Side-chain changes in a minibinder against CheW

The surface covered by this binder was a patch of strands and loops on the chemotaxis protein CheW from Planctomycetota. Valine, leucine, isoleucine and proline side chains lay there alongside polar and charged ones.

The target sequence was: MTSNGEGNPSTDSSSSGQEAYCTFRVSELLFGVAVRQVQEVLRSQRTTRVPLAPFSVHGLMNLRGQIVSAIDLRKQLGLDSLTKEQSDAMNVVIRTEDGPTSLMVDEIGDVIAVQSDRFETPPETLQGPPRELIRGAFKLENELLLILDTSCVIKFAA

The 86-residue minibinder started as: RADSPLDSNGEPNVFVVAAYIQVMKEMEDFQEIVRNLKSLSEEEAFQKIKSFLKKLFKLNKKYSDKQIEKIAKFMEKLLREELENQ

The predicted pose of the binder on its target:
């Protein structure tokens, strides 16, 4: 409680100006979620399909003794309605209030750090994903980094 | 949700519960329950399935004890029906 701790509260990333995002591609768009929300990234996982599940629910997977829903982000975000590519989709497992959820993506990108004050609302001209599933965007050199609203992405699947 | 073992009315969703069973059959603790199902009473099987589900759902905190009991009873019913159709 004495005020002499110089390194004490300086770890608040929102006040330090940078935030790191785990990035990935779905179709030709680049998306991100905060690195601290990402539990792990996995290559293709065995999944069990749920008959009559919502369009974007690919199935259920066993993650070390826990059953986790796998959400097909192409379908959830309304991007490229390609039928069942049994390709080597990558899994970005995120932490949620209801436990981990797997987001199936086309390709893993780099972890990037961006200045948080550069965060913008999604452009009105955004084509593809529903705007309500996007928290905002960062302008990168040649493209936008679209930050997913993960709480909405998983509710929308329900 | 359609990926939830309980529907919007709180009743077991047969398709989701069946998918859970198939995933859980890859897990050693659940395999043991299935292998011994014929020799277990309904109450014994129910308690073992319930205990397994409590462990499975602990991080989720999504389901109450009553909801877990309802899922477990339905799972036992499906598993025993599967045995009868063998």
């Amino acid at each position: 409680m004495t005020s002499n701790g110089e390194g004490n509260p300086s770890t608040d990333s929102s006040s330090s100006g940078q935030e790191a995002y785990c990035t990935f591609r779905v179709s030709e768009l680049l998306f991100g979620v905060a690195v601290r929300q990402v539990q792990e990234v996995l290559r293709s996982q065995r999944t069990t399909r749920v008959p009559l599940a919502p369009f974007s629910v690919h199935g259920l997977m066993n993650l070390r003794g826990q059953i986790v829903s796998a959400i097909d982000l192409r379908k959830q975000l309304g991007l490229d309605s390609l039928t069942k590519e049994q390709s080597d989709a990558m899994n970005v497992v995120i932490r949620t209030e209801d436990g981990p959820t797997s987001l199936m993506v086309d390709e893993i990108g780099d972890v990037i750090a961006v200045q948080s004050d550069r965060f913008e609302t999604p452009p009105e001209t955004l084509q593809g994903p529903p705007r309500e599933l996007i928290r905002g965007a960062f302008k990168l050199e040649n493209e936008l980094l679209l930050i997913l609203d993960t709480s909405c992405v998983i509710k929308f699947a329900a | 949700r359609a990926d939830s073992p309980l529907d919007s009315n709180g009743e077991p969703n047969v398709f989701v519960v069946a998918a859970y069973i198939q995933v859980m059959k890859e897990m050693e603790d659940f395999q043991e329950i299935v292998r011994n199902l014929k020799s277990l009473s309904e109450e014994e099987a129910f308690q073992k399935i319930k205990s397994f589900l409590k462990k499975l759902f602990k991080l989720n905190k999504k389901y109450s004890d009553k909801q877990i009991e309802k899922i477990a009873k339905f799972m036992e019913k499906l598993l025993r029906e599967e045995l009868e159709n063998q």

Nothing was measured in the laboratory, and all structures and effects on binding were predicted by computation. Each mutant was compared with the parent sequence, meaning the best design up to that point. Mutations were always in the binder.

The first mutant changed leucine 59 to tyrosine in the third helix, where the leucine had rested against the target's Gln66. It was a better predicted binder and became the parent sequence. Tyr59 made no lasting contact with CheW, so the contacts did not explain the gain.

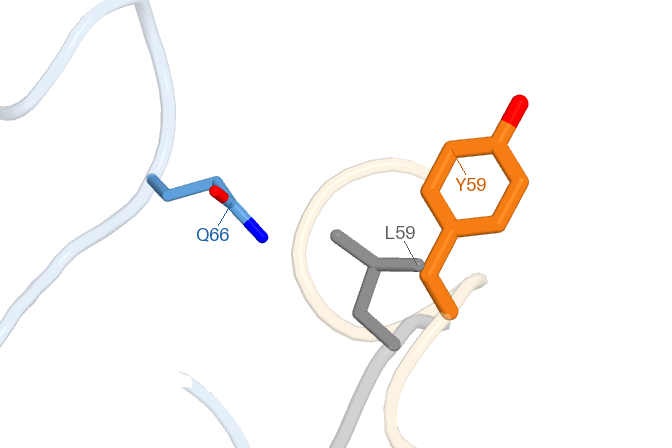
Leucine 59 to tyrosine is shown near Gln66, with the old side chain gray, the new one orange and the target's residue blue. Each close-up shows one of several predicted models, with close polar atoms joined by dashes; a bond that most other predictions lack is treated as absent in the text.

The next mutant combined phenylalanine 15 to asparagine, in the first helix, with leucine 56 to glutamate, in the third. Phe15 had lain against the target's Pro51 and Leu52, and Leu56 against its Ile67. The calculation strongly disfavored the pair. Asn15 kept only Pro51, while Glu56 touched the target's Gln66 and Ile67 and hydrogen-bonded to the Ile67 backbone. That bond probably could not repay the cost of putting polar groups on nonpolar surface, though the two effects were not separated.

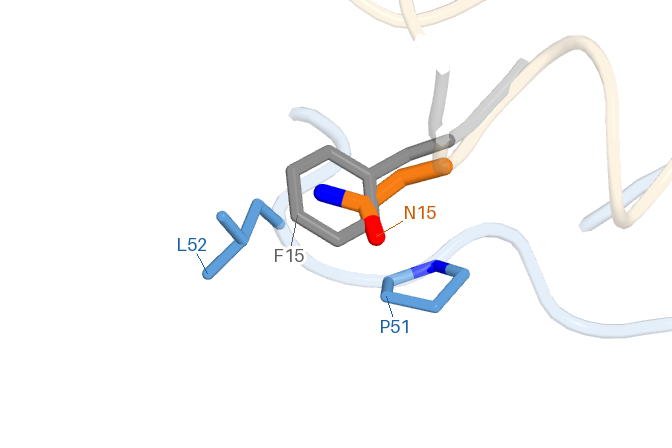
Phenylalanine 15 to asparagine is shown with the target's Pro51 and Leu52.

Valine 23 to threonine came together with asparagine 60 to histidine. Val23, in the first helix, had nestled among the target's Thr48, Asn62 and Ile67, and Asn60, in the third, had hydrogen-bonded to the backbone of its Asp98. This was a far poorer predicted binder, and it could not be placed reliably on CheW. A buried hydroxyl, a lost hydrogen bond, or both might have been responsible.

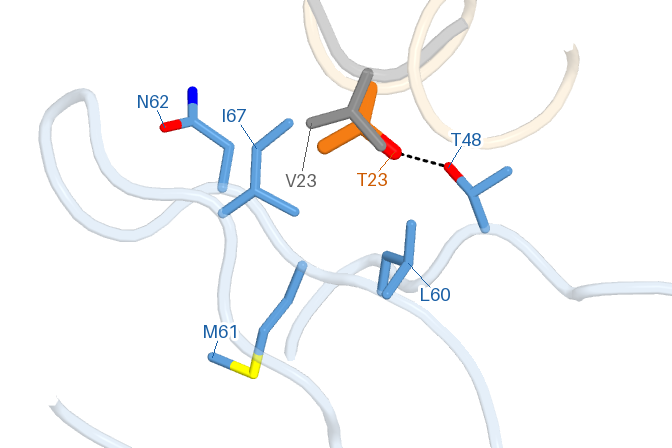
Valine 23 to threonine is shown among the target's Thr48, Leu60, Met61, Asn62 and Ile67.

Another mutant changed valine 16 to alanine and alanine 19 to aspartate, both in the first helix. Val16 had touched the target's Val50, and Ala19 had grazed its Thr48, Arg49, Val50 and Leu60. The mutant underperformed badly in silico. No dependable bound structure emerged, perhaps because one mutation removed nonpolar bulk while the other pushed a charge into a confined space.

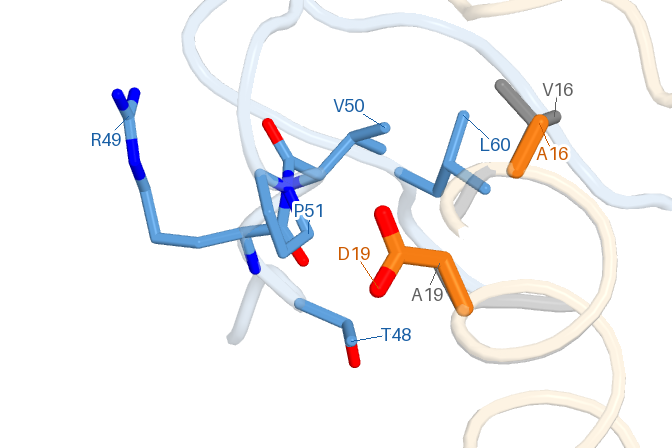
Alanine 19 to aspartate and valine 16 to alanine are laid onto the parent's pose, near the target's Thr48, Arg49, Val50, Pro51 and Leu60.

Phenylalanine 15 to leucine replaced the ring that covered the target's Pro51 and Leu52. The result was a poorer predicted binder. Leu15 still reached both residues, which suggested that a flat aromatic face suited this loop better than a branched chain, as is common beside proline.

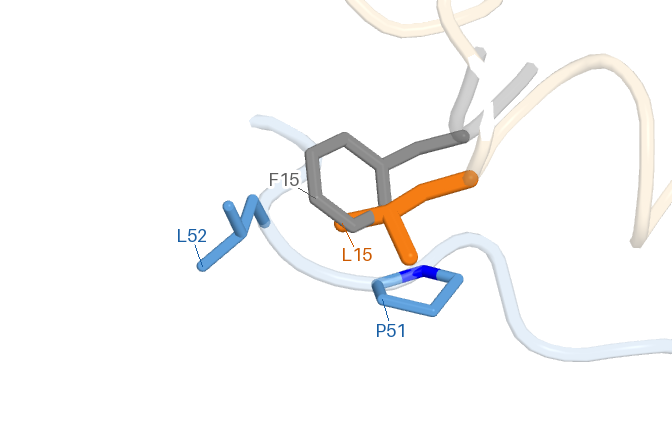
Phenylalanine 15 to leucine is shown beside the target's Pro51 and Leu52.

Methionine 27 to threonine altered the loop after the first helix, where the methionine had lain across the target's Asn62 and Gly65. The calculation disfavored it. Thr27 only brushed Asn62, apparently too short to span the gap. Elsewhere, the binder's Ala2 shifted from the target's Pro54 to Val57, and its Lys62 gained a hydrogen bond to the backbone of the target's Asp98.

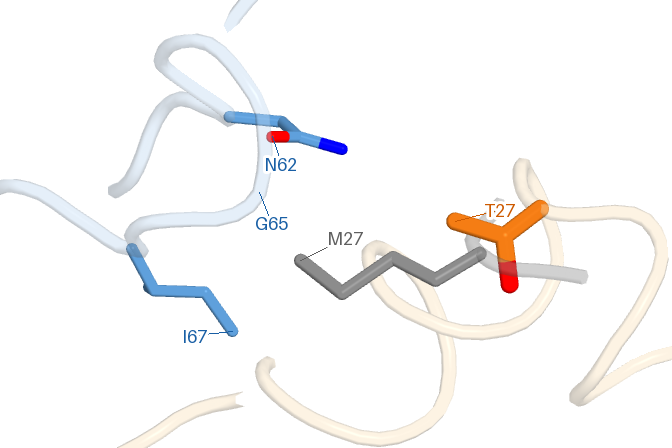
Methionine 27 to threonine is shown with the target's Asn62, Gly65 and Ile67.

Tyrosine 20 to phenylalanine removed the hydroxyl from a first-helix ring that sat on the target's Leu60 and Ile67. In silico, this mutant underperformed by a wide margin, and its position on CheW was uncertain. The hydroxyl seemed to matter, but it had shown no hydrogen bond to the target, so the contacts left the reason open.

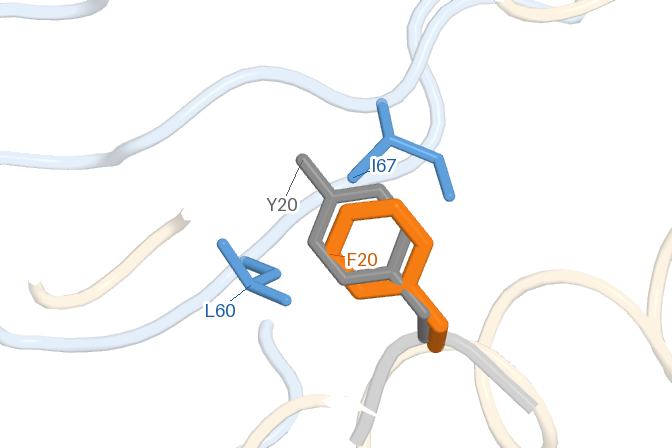
Tyrosine 20 to phenylalanine is shown against the target's Leu60 and Ile67.

Alanine 2 to tryptophan changed the binder's opening loop, where the alanine had touched the target's Pro54. The calculation favored this mutation, and it joined Tyr59 in the parent sequence. Trp2 kept Pro54 and also reached the target's Val50, Ala53, Val57, Leu60, Ser69 and Ala158. The broad indole probably filled a largely nonpolar hollow that a methyl group had left open.

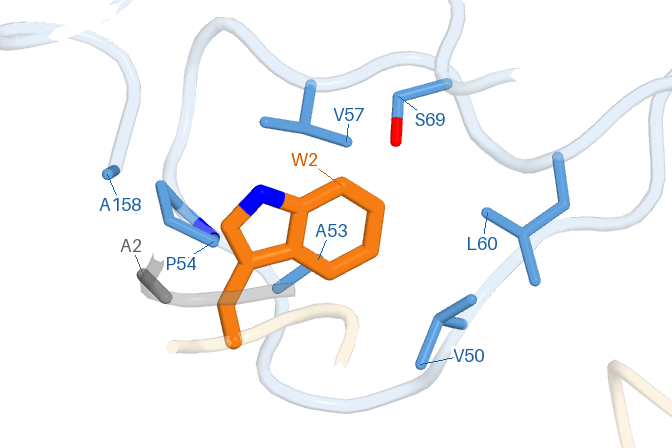
Alanine 2 to tryptophan is shown among the target's Val50, Ala53, Pro54, Val57, Leu60, Ser69 and Ala158.

Tryptophan 2 to proline then exchanged the indole in that hollow for a compact ring. This made a much poorer predicted binder. Pro2 touched only the target's Pro54 and Ala158, although the binder's Val16 regained contact with the target's Val50. Less buried surface was the likely cause, possibly compounded by proline's rigid backbone.

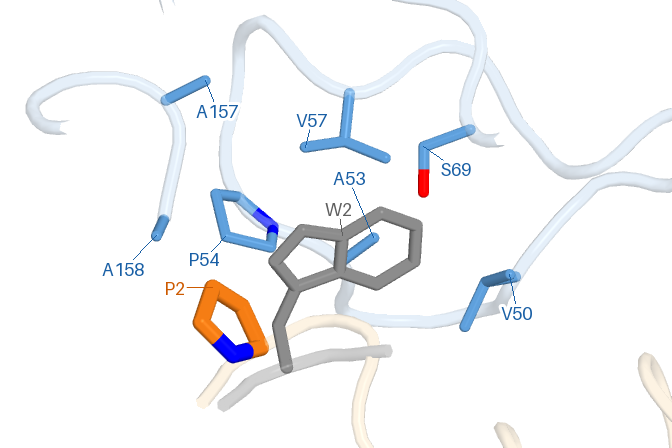
Tryptophan 2 to proline is shown with target residues including Val50, Pro54, Val57 and Ala158.

Phenylalanine 15 to tyrosine was paired with glutamine 22 to glutamate, also in the first helix. Phe15 had covered the target's Pro51 and Leu52, while Gln22 had just skimmed its Thr48. The mutant outperformed the parent sequence in silico, and both mutations were carried forward. The contacts stayed the same and gave no explanation. Tyr15 preserved the aromatic face and Glu22 added a charge at the rim, but neither could be credited alone.

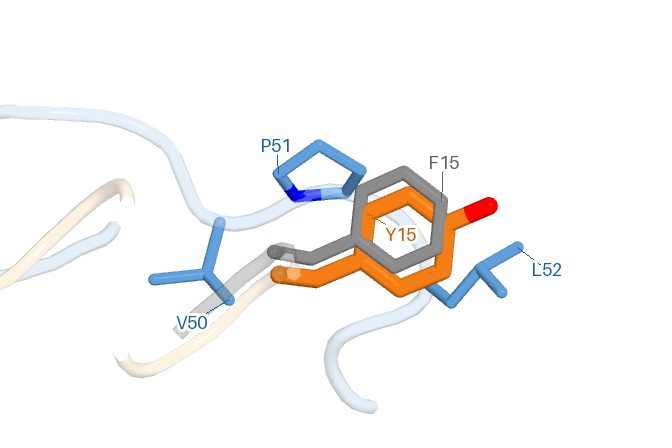
Phenylalanine 15 to tyrosine is shown beside the target's Val50, Pro51 and Leu52.

Serine 8 to glutamate affected a loop position with no stable contact with CheW. Predicted binding was essentially unchanged, and the parent sequence kept its serine. Glu8 also stayed clear of the target, which probably explained the tolerance. A salt bridge appeared between the binder's Arg1 and the target's Asp98 without evident benefit.

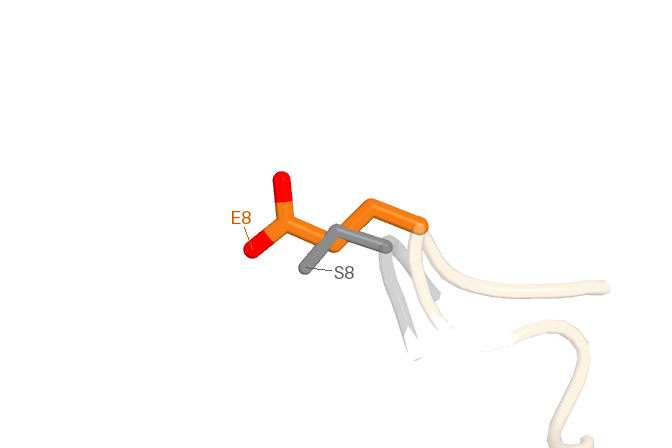
Serine 8 to glutamate is shown with no target residue near enough to draw.

Aspartate 3 to phenylalanine replaced a loop residue that had hydrogen-bonded to the target's Ser69. The mutant underperformed in silico. Phe3 lay against the target's Val57, Ser69 and Ala158, but the hydrogen bond was gone, and the binder's Trp2 lost touch with the target's Leu60 and Ser69. The neighboring rings may have competed for the same hollow.

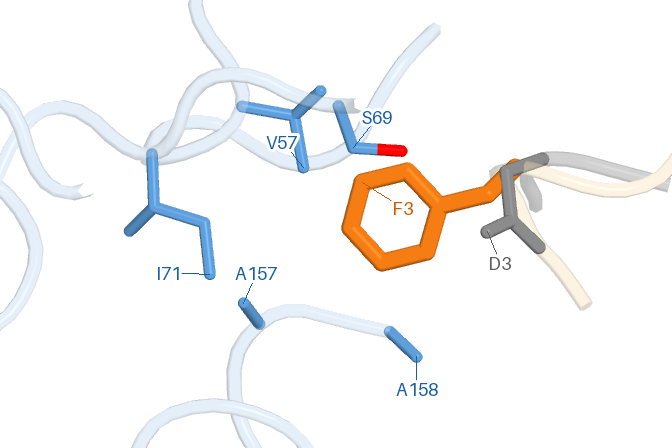
Aspartate 3 to phenylalanine is shown with the target's Val57, Ser69, Ile71, Ala157 and Ala158.

Tryptophan 2 to valine returned to the side chain that spanned the hollow from the target's Pro54 to its Leu60 and Ser69. It was disfavored by the calculation. Val2 held the target's Ala53, Pro54, Val57 and Ala158 but missed Val50, Leu60 and Ser69, suggesting that reach mattered as well as nonpolar character.

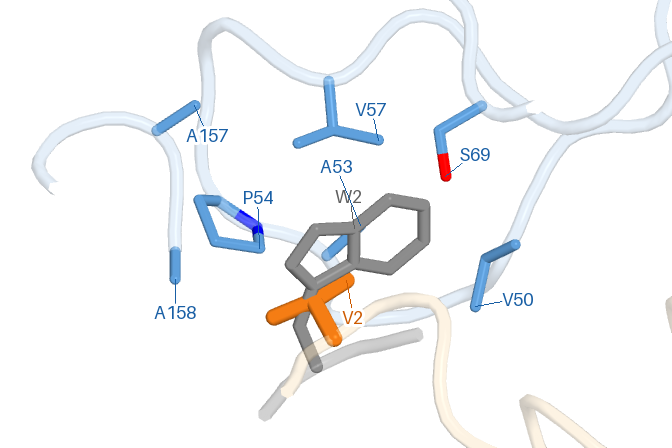
Tryptophan 2 to valine is shown with target residues including Val50, Ala53, Pro54, Val57 and Ser69.

Glutamate 22 to leucine changed the rim residue that lightly touched the target's Thr48. A far poorer predicted binder resulted. Yet Leu22 settled against Thr48, and the binder's Tyr59 gained contact with the target's Gln66, so the contacts did not account for the loss. Perhaps this position was better served by a polar side chain.

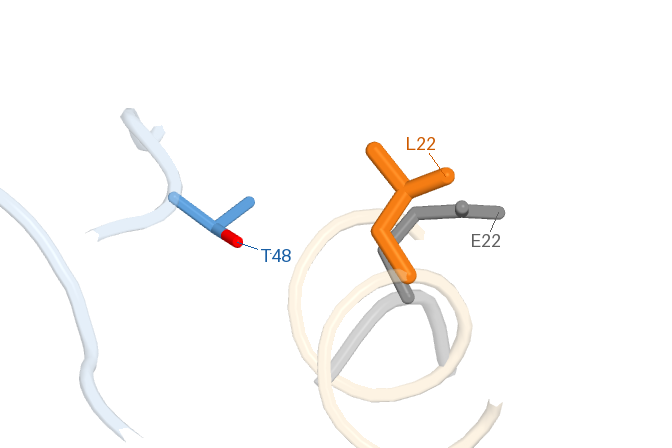
Glutamate 22 to leucine is shown next to the target's Thr48.

Tryptophan 2 to leucine was combined with methionine 27 to glutamate. Trp2 had filled the hollow, and Met27 had covered the target's Asn62 and Gly65. The combination was heavily disfavored by the calculation. Leu2 touched only the target's Pro54, and Glu27 hydrogen-bonded to Asn62 but left Gly65 uncovered. The binder's Val23 lost the target's Leu60, while its Arg1 formed a salt bridge with the target's Asp98. The new polar contacts apparently did not make up for the lost packing, though each mutation's share was unknown.

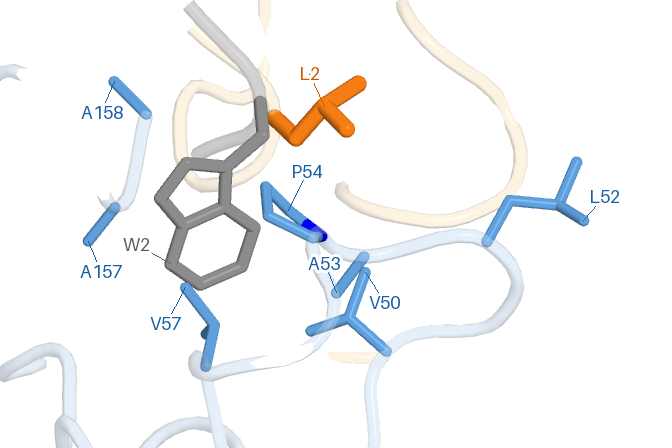
Tryptophan 2 to leucine is shown with target residues including Val50, Leu52, Pro54 and Val57.

The best design overall carried alanine 2 to tryptophan, phenylalanine 15 to tyrosine, glutamine 22 to glutamate and leucine 59 to tyrosine. It was a far better predicted binder than the starting design, and its interface was modelled with confidence.

Its sequence was: RWDSPLDSNGEPNVYVVAAYIEVMKEMEDFQEIVRNLKSLSEEEAFQKIKSFLKKLFKYNKKYSDKQIEKIAKFMEKLLREELENQ

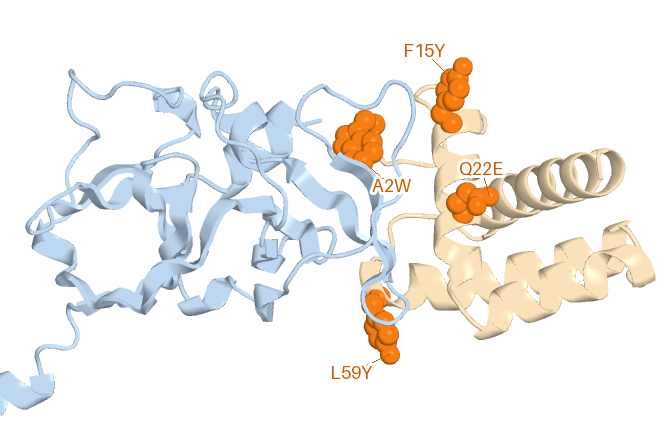
The whole final complex is shown with CheW pale blue, the binder pale orange and the side chains that differ from the start as orange spheres.

Taken together, the predictions favored broad nonpolar packing with polar contacts at its edges. They preferred tryptophan at binder position 2, in the hollow by the target's Pro54 and Val57, and an aromatic ring at position 15, over its Pro51 and Leu52. The binder's Tyr20, Val23, Met24 and Leu56 gathered around the target's Ile67, and the long Met27 reached the target's Asn62 and Gly65. At the edges, the binder's Asp3 hydrogen-bonded to the target's Ser69, while its Glu26 and Lys62, neither of them varied, met the target's Arg46 and Asp98, respectively. Tyrosine at 59 and glutamate at 22 were each preferred to leucine, for reasons the contacts did not reveal.

The predictions argued against smaller side chains at binder positions 2 and 27, a bulky ring at position 3, and loss of the ring at 15 or the hydroxyl at 20. Polar replacements at 19, 23 and 56 also looked unfavorable, although that evidence came only from paired mutations.